Design review: a minibinder against a bacterial DUF3795 domain-containing protein

A phenylalanine on a surface loop is the landmark of this site on a bacterial DUF3795 domain-containing protein. Around it lie short helical stretches and loops rich in polar and basic residues. The structures described here are computed, and every judgment about binding comes from a prediction rather than a measurement.

Target sequence: MKTSPSLGCCGLDCGLCPRFYTHGTSRCPGCCGDDFFNKHPSCAFVTCCVSKKGLEVCAECSDFPCARFDRETGMTDSFITHRRVMHNQEFIRKYGIAVFLEQQSRRMNILQTMIGHYDDGKSRSFFCLAAALLSLEGLNAGLTKTEQEVKERAIGKEDLKSRARIARESMEQIAGQENVELKLRKSKK

Starting binder, 65 residues: GVDVEELAKKYFPGNRDAAIYFVSVAELLYNDYDEDLLEQAEDIAKEQGLEKQFKELLKKYEELQ

Modelled complex:
């Protein structure tokens, strides 16, 4: 029914979530993906948007943005930041789902590169934050800078500690230029 | 698998949403430790009155590895 699990029907970047890239039995298949209802807590957006209205994303709803969004992108993040939920849906309303998915796919490719070559076993959530929050141009620039420095310093593929440090530093520099914080928002503050 | 379901029933009986969330956190932390995720999960556990269950889950998850 829903065809693009990497895009949450609520506007969340499910394809940039740490759970989407987990190797364990609790791997998230994305929004309404395979075995979704055994892998994800109950979700009012899915019930309304997908099950009742038959829509791909809330941005397609004539009532968007409805009262469910008044505080859903508020103070608390989950496994992934919710800070882009409204931006993503406004983008979809302006340019369409296909254009959104094309740019998200580019972010997902960069993220998979970071996870595959630069993760020291504790950087996956950080890379997911960078992929979700930085501009696509900034994300590309940060990866390019990482690759250049690793090559210039001849850092081997097995030295994941050094590779992760360089990748984190490069992405933090871009985040500083874009005035973006690469941390999950805390609850109750 | 089966271990995930047993952990869910043992530590969060009758609370499906909490079980899915906290078991997923435990798996992520074990495979890709994240201090920020741990802090957030601890805050959520405190809000829901599940701190003891979450701590016991994390300890049991480590033992099963």

The binder's second helix supplies most of the starting interface. Its Tyr21, Ser24, Val25 and Leu28, with Leu37 from the third helix, gather around that phenylalanine, target Phe79. Each candidate makes substitutions in the current lead, initially this starting binder, and is compared with it.

Asp17→Leu, in the second helix, scores below the starting binder. The aspartate rests against target Pro41 and Ser42 and hydrogen-bonds to the Ser42 backbone. A leucine side chain cannot make that bond, which may explain the drop, although this candidate cannot be placed reliably on the target.

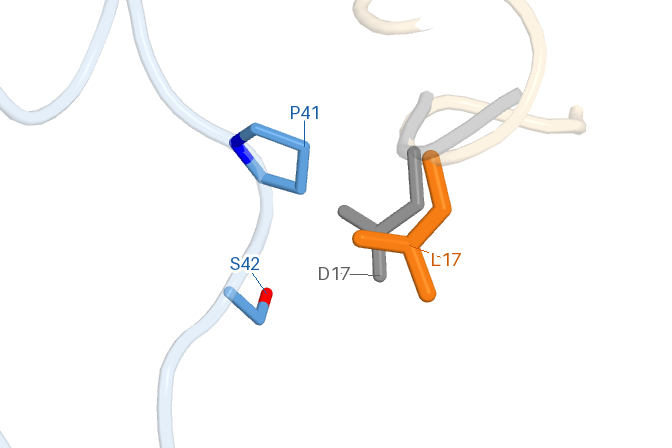
Asp17→Leu laid onto the earlier pose near target Pro41 and Ser42, with the old side chain gray, the new one orange and target residues blue. Throughout, dashed lines are the polar contacts of just the one model drawn; only those that persist from model to model count as bonds in the text.

Gly1→Ser is predicted to be neutral. Neither residue makes a consistent target contact from the binder's N-terminus. Binder Asp36 picks up a contact with target Leu184, to no evident benefit, and the starting binder remains the lead.

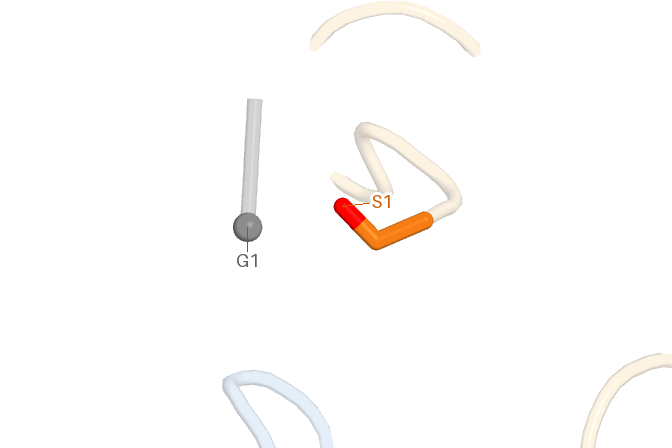
Gly1→Ser, with the old binder laid onto the new pose and no target residue close enough to draw.

Asn31→Glu ranks far higher and becomes the current lead. At the end of the second helix, the asparagine only grazes target Gly121. Glutamate lies against target Thr22 and His23, hydrogen-bonds to the backbone of His23 and Gly24, and forms a salt bridge with Arg124. Its extra length and negative charge probably let it engage both target segments at once.

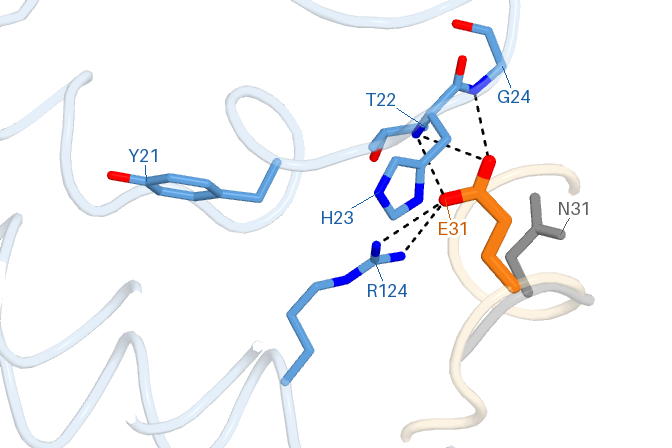
Asn31→Glu beside target Thr22, His23, Gly24 and Arg124.

Ser24→Asn + Glu27→Thr scores far below the current lead. In the second helix, binder Ser24 hydrogen-bonds to target Arg19, while binder Glu27 bonds to the backbone of target Thr25 and Ser26 and to the Ser26 side chain. The candidate has no dependable pose. Asparagine may be too bulky or threonine too short, but their effects cannot be separated.

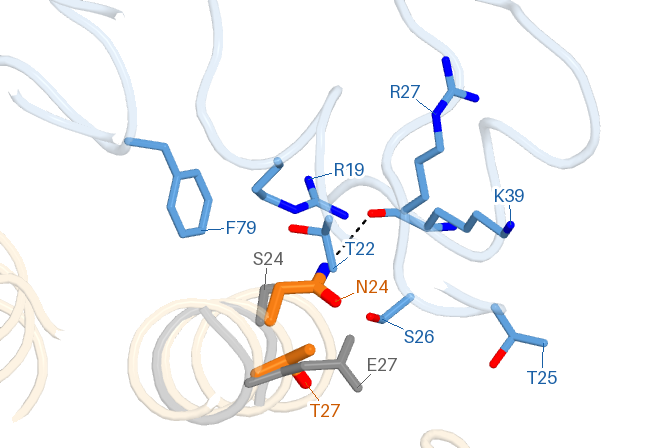
Ser24→Asn + Glu27→Thr among target Arg19, Thr22, Thr25, Ser26 and Phe79.

Ser24→Asp + Asp32→Glu is predicted to be strongly deleterious. Binder position 24 trades its hydrogen bond to target Arg19 for a salt bridge, and position 32, in the loop after the second helix, keeps its bonds to the backbone of target Lys122, Ser123 and Arg124. However, binder Glu27 loses contacts with target Thr22, Gly24 and Thr25. A new carboxylate one turn away may disturb that glutamate, though neither substitution is tested alone.

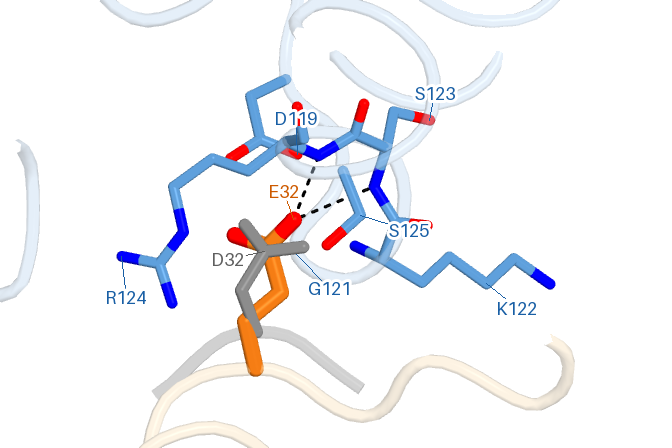
Asp32→Glu beside target Asp119 and Gly121 through Ser125.

With Glu31→Asn + Tyr33→Lys, the design ranks far lower. Binder position 31 gives up its hydrogen bonds and its salt bridge to target Arg124, whereas loop position 33 keeps a backbone-to-backbone bond with target Gly121. Since Asn31→Glu alone brings a large gain, its reversal is the likely cause.

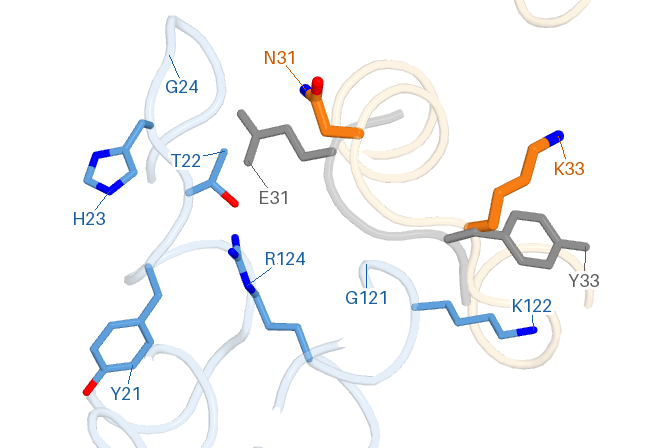
Glu31→Asn + Tyr33→Lys near target Thr22, His23, Gly24, Gly121 and Arg124.

Glu5→Ile + Gln40→Ile scores far above the current lead, and both substitutions are carried forward. In the first helix, binder Glu5 has no stable partner, but isoleucine settles against target Ser26 and Lys39, and the backbones of binder Val2 and Val4 gain hydrogen bonds to target Thr25. In the third helix, position 40 exchanges a bond to the target Asp77 backbone for packing against Thr76, Leu184 and Lys186. Either isoleucine could help by covering nonpolar surface, including the lysines' hydrocarbon chains.

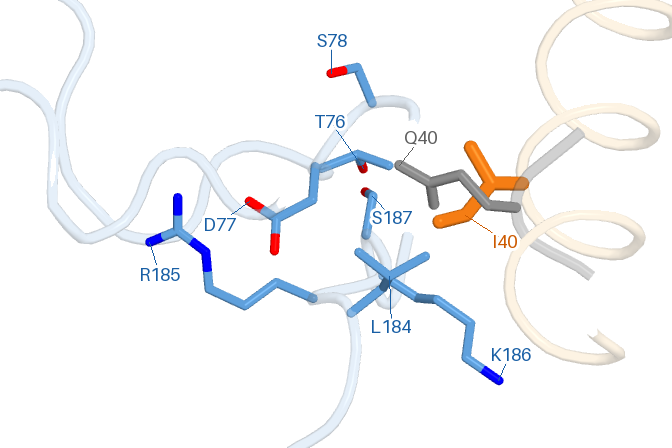
Gln40→Ile among target Thr76, Asp77, Leu184 and Lys186.

Arg16→Gln + Ile40→Gln ranks about level with the lead and is not kept. In the second helix, binder Arg16 hydrogen-bonds to the backbone of target Phe37 and His40, whereas glutamine only brushes Phe37 and Asn38. Binder position 40 loses its packing and regains the bond to target Asp77. Unless the two effects cancel, neither position is decisive, which points toward binder Ile5 as the source of the preceding gain.

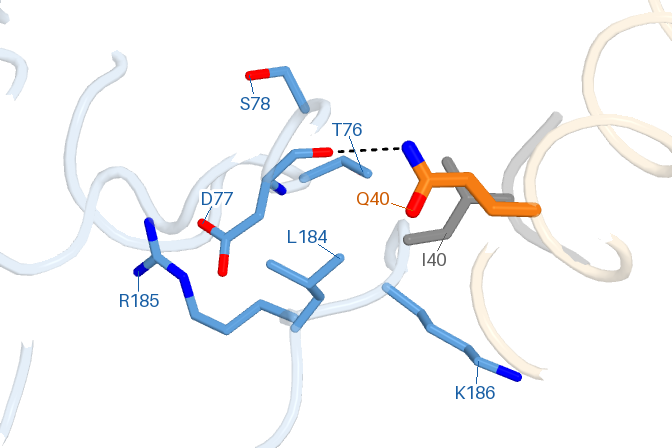
Ile40→Gln among target Thr76, Asp77, Leu184 and Lys186.

For Asp17→Asn + Leu28→Val the prediction is neutral, so the lead stands. Asparagine preserves both hydrogen bonds to target Ser42, suggesting that binder position 17 needs polarity more than charge. Valine stays against target Phe79 while swapping Pro18 for Arg19, and binder Glu27 adds hydrogen bonds to the nearby target loop.

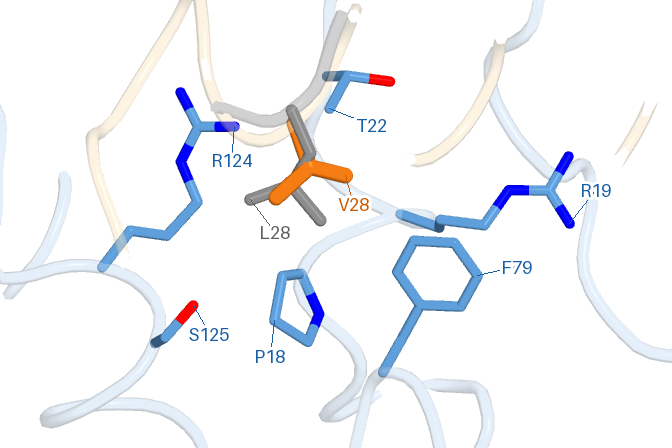
Leu28→Val near target Pro18, Arg19 and Phe79.

Ile5→Ser scores below the current lead. The contacts with target Ser26 and Lys39 disappear, as does the bond from the binder's Val4 backbone to target Thr25. Neither serine nor the original glutamate engages this patch, so a sizeable nonpolar side chain probably helps hold the start of the first helix against the target.

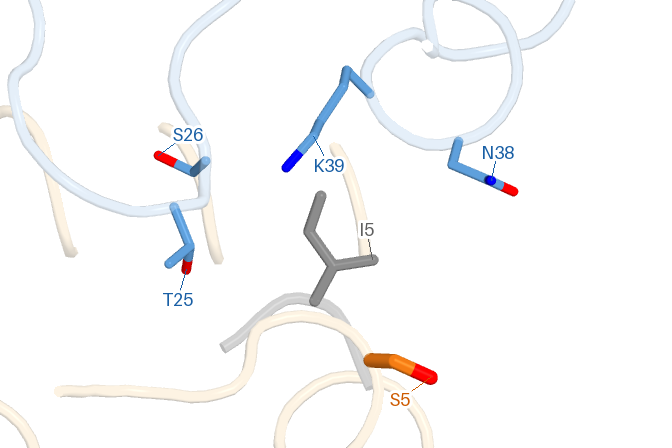
Ile5→Ser beside target Thr25, Ser26, Asn38 and Lys39.

Asp32→Thr + Asp36→Arg scores about the same as the lead, which is retained. Threonine removes a negative charge near target Asp119 and bonds to the backbone of Arg124 and Ser125, giving up Lys122 and Ser123. In the third helix, arginine forfeits salt bridges to target Lys183 and Lys186 and puts like charge near Lys183, but bonds to the Leu184 backbone. Binder Asp43 now pairs with target Lys186, so gains and losses may balance.

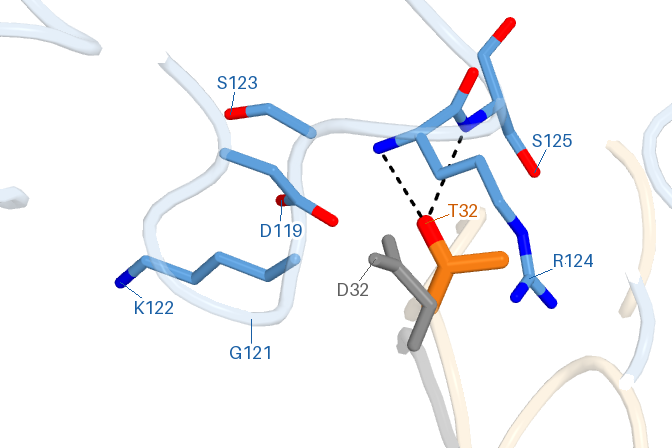
Asp32→Thr beside target Asp119 and Gly121 through Ser125.

Leu28→Gly + Asp32→Glu is predicted to be deleterious. Glycine loses the leucine's packing against target Pro18 and Phe79, and binder Ser24 lets go of target Arg19. Binder Glu32 shifts its backbone partners to target Ser123, Arg124 and Ser125. The gap left by glycine, along with its poor helix propensity, is a plausible cause, but the glutamate may contribute too.

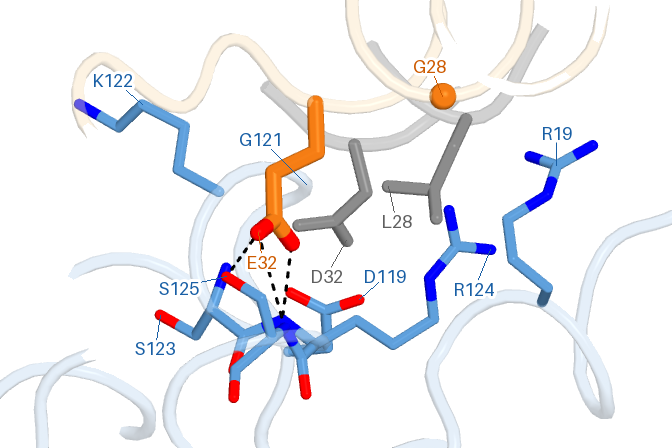
Leu28→Gly + Asp32→Glu near target Arg19, Asp119 and Gly121 through Ser125.

The candidate with Arg16→Tyr + Glu31→Leu ranks far lower. Tyrosine replaces the arginine's bonds to the target backbone with one to target Asn38. Leucine merely skims target Thr22, Gly121 and Arg124, with none of the glutamate's polar interactions, and binder Val2 and Val4 lose their hold on target Thr25. The other results at binder position 31 make leucine the likelier cause, without isolating it.

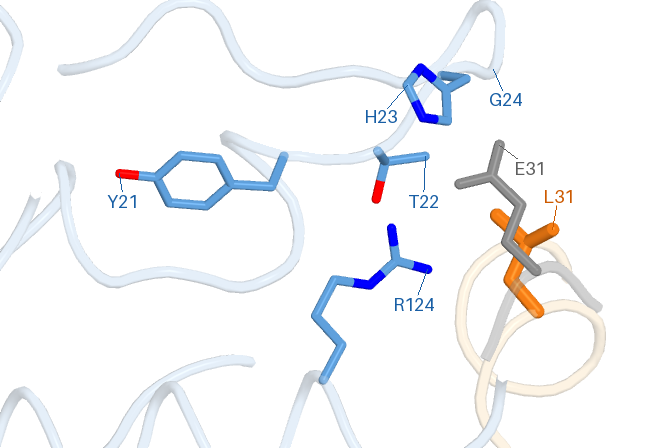
Glu31→Leu beside target Thr22, His23, Gly24 and Arg124.

Val2→Tyr + Asp3→Arg, in the N-terminal loop, scores below the lead. Binder Val2 bonds to target Thr25 through its backbone and binder Asp3 lightly touches the same residue, but neither replacement keeps a steady contact. Binder Val4 also loses its bond there, and binder Ile5 leaves target Ser26 and Lys39. The bulkier pair appears to unseat this whole end of the binder.

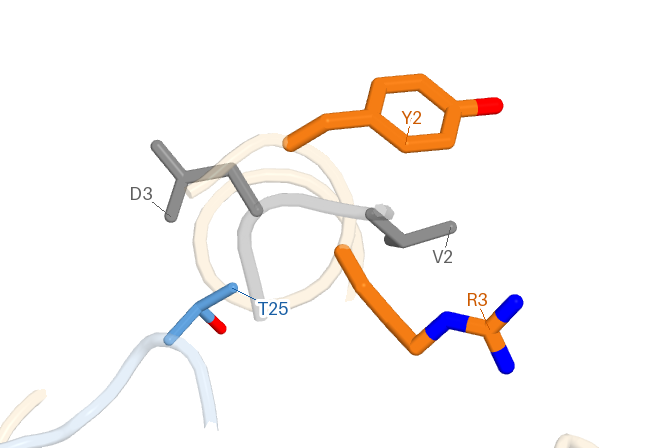
Val2→Tyr + Asp3→Arg near target Thr25.

Val23→Ala + Leu37→Ile is predicted to be beneficial and becomes the current lead. In the second helix, position 23 makes only glancing contact with target Ser26 as either residue. Binder Ile37 keeps the leucine's contact with target Phe79 and also reaches Leu184, while binder Val4 loses some packing and binder Asp34 a hydrogen bond. A better nonpolar fit at 37 or alanine's stronger helix preference could account for the gain.

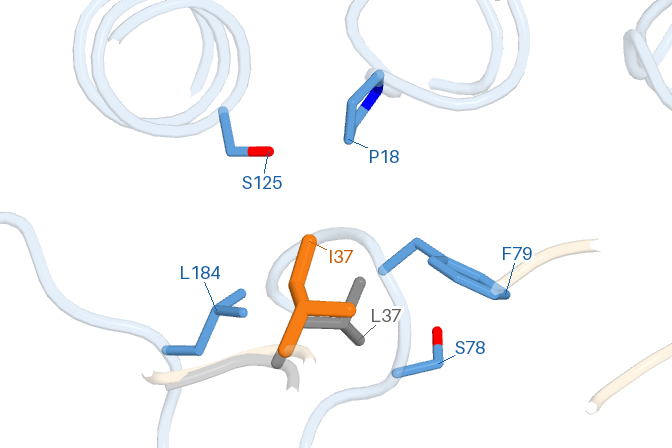
Leu37→Ile among target Pro18, Ser78, Phe79, Ser125 and Leu184.

This candidate is the best overall. It carries Glu5→Ile + Val23→Ala + Asn31→Glu + Leu37→Ile + Gln40→Ile, ranks far higher than the starting binder and has a confidently predicted interface.

Final binder: GVDVIELAKKYFPGNRDAAIYFASVAELLYEDYDEDILEIAEDIAKEQGLEKQFKELLKKYEELQ

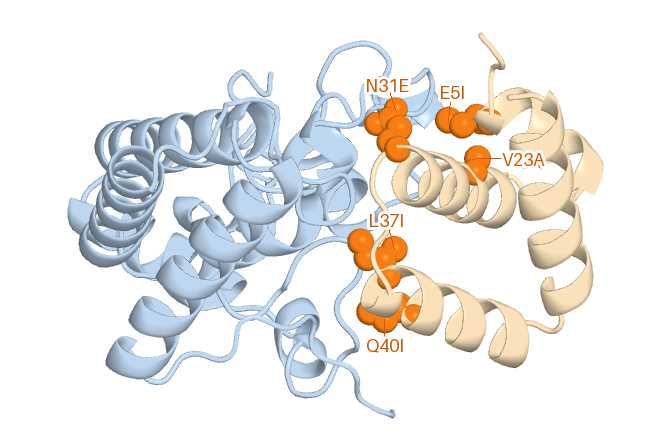
The final complex, with the target pale blue, the binder pale orange and side chains that differ from the start as orange spheres.

For this target, the predictions favor a largely nonpolar cluster around its Phe79, built from binder Tyr21, Val25, Leu28 and Ile37, the last supported only together with Ala23. They also favor glutamate at binder position 31, where it reaches both the target's His23–Gly24 backbone and Arg124, and a hydrophobic side chain such as isoleucine at binder position 5, against target Ser26 and Lys39. Binder Ser24 and Glu27 are best retained, though the evidence comes from paired substitutions, and position 17 appears to need a hydrogen-bonding residue such as aspartate or asparagine.

Within the combinations tried, the binder tolerates glutamine at 16 and 40, valine at 28, threonine at 32 and arginine at 36. The predictions disfavor leucine at 17, serine at 5 and losing the glutamate at 31. With less certainty about the individual cause, they also disfavor asparagine or aspartate at 24, threonine at 27, glycine at 28, glutamate at 32 and bulky replacements at 2 and 3.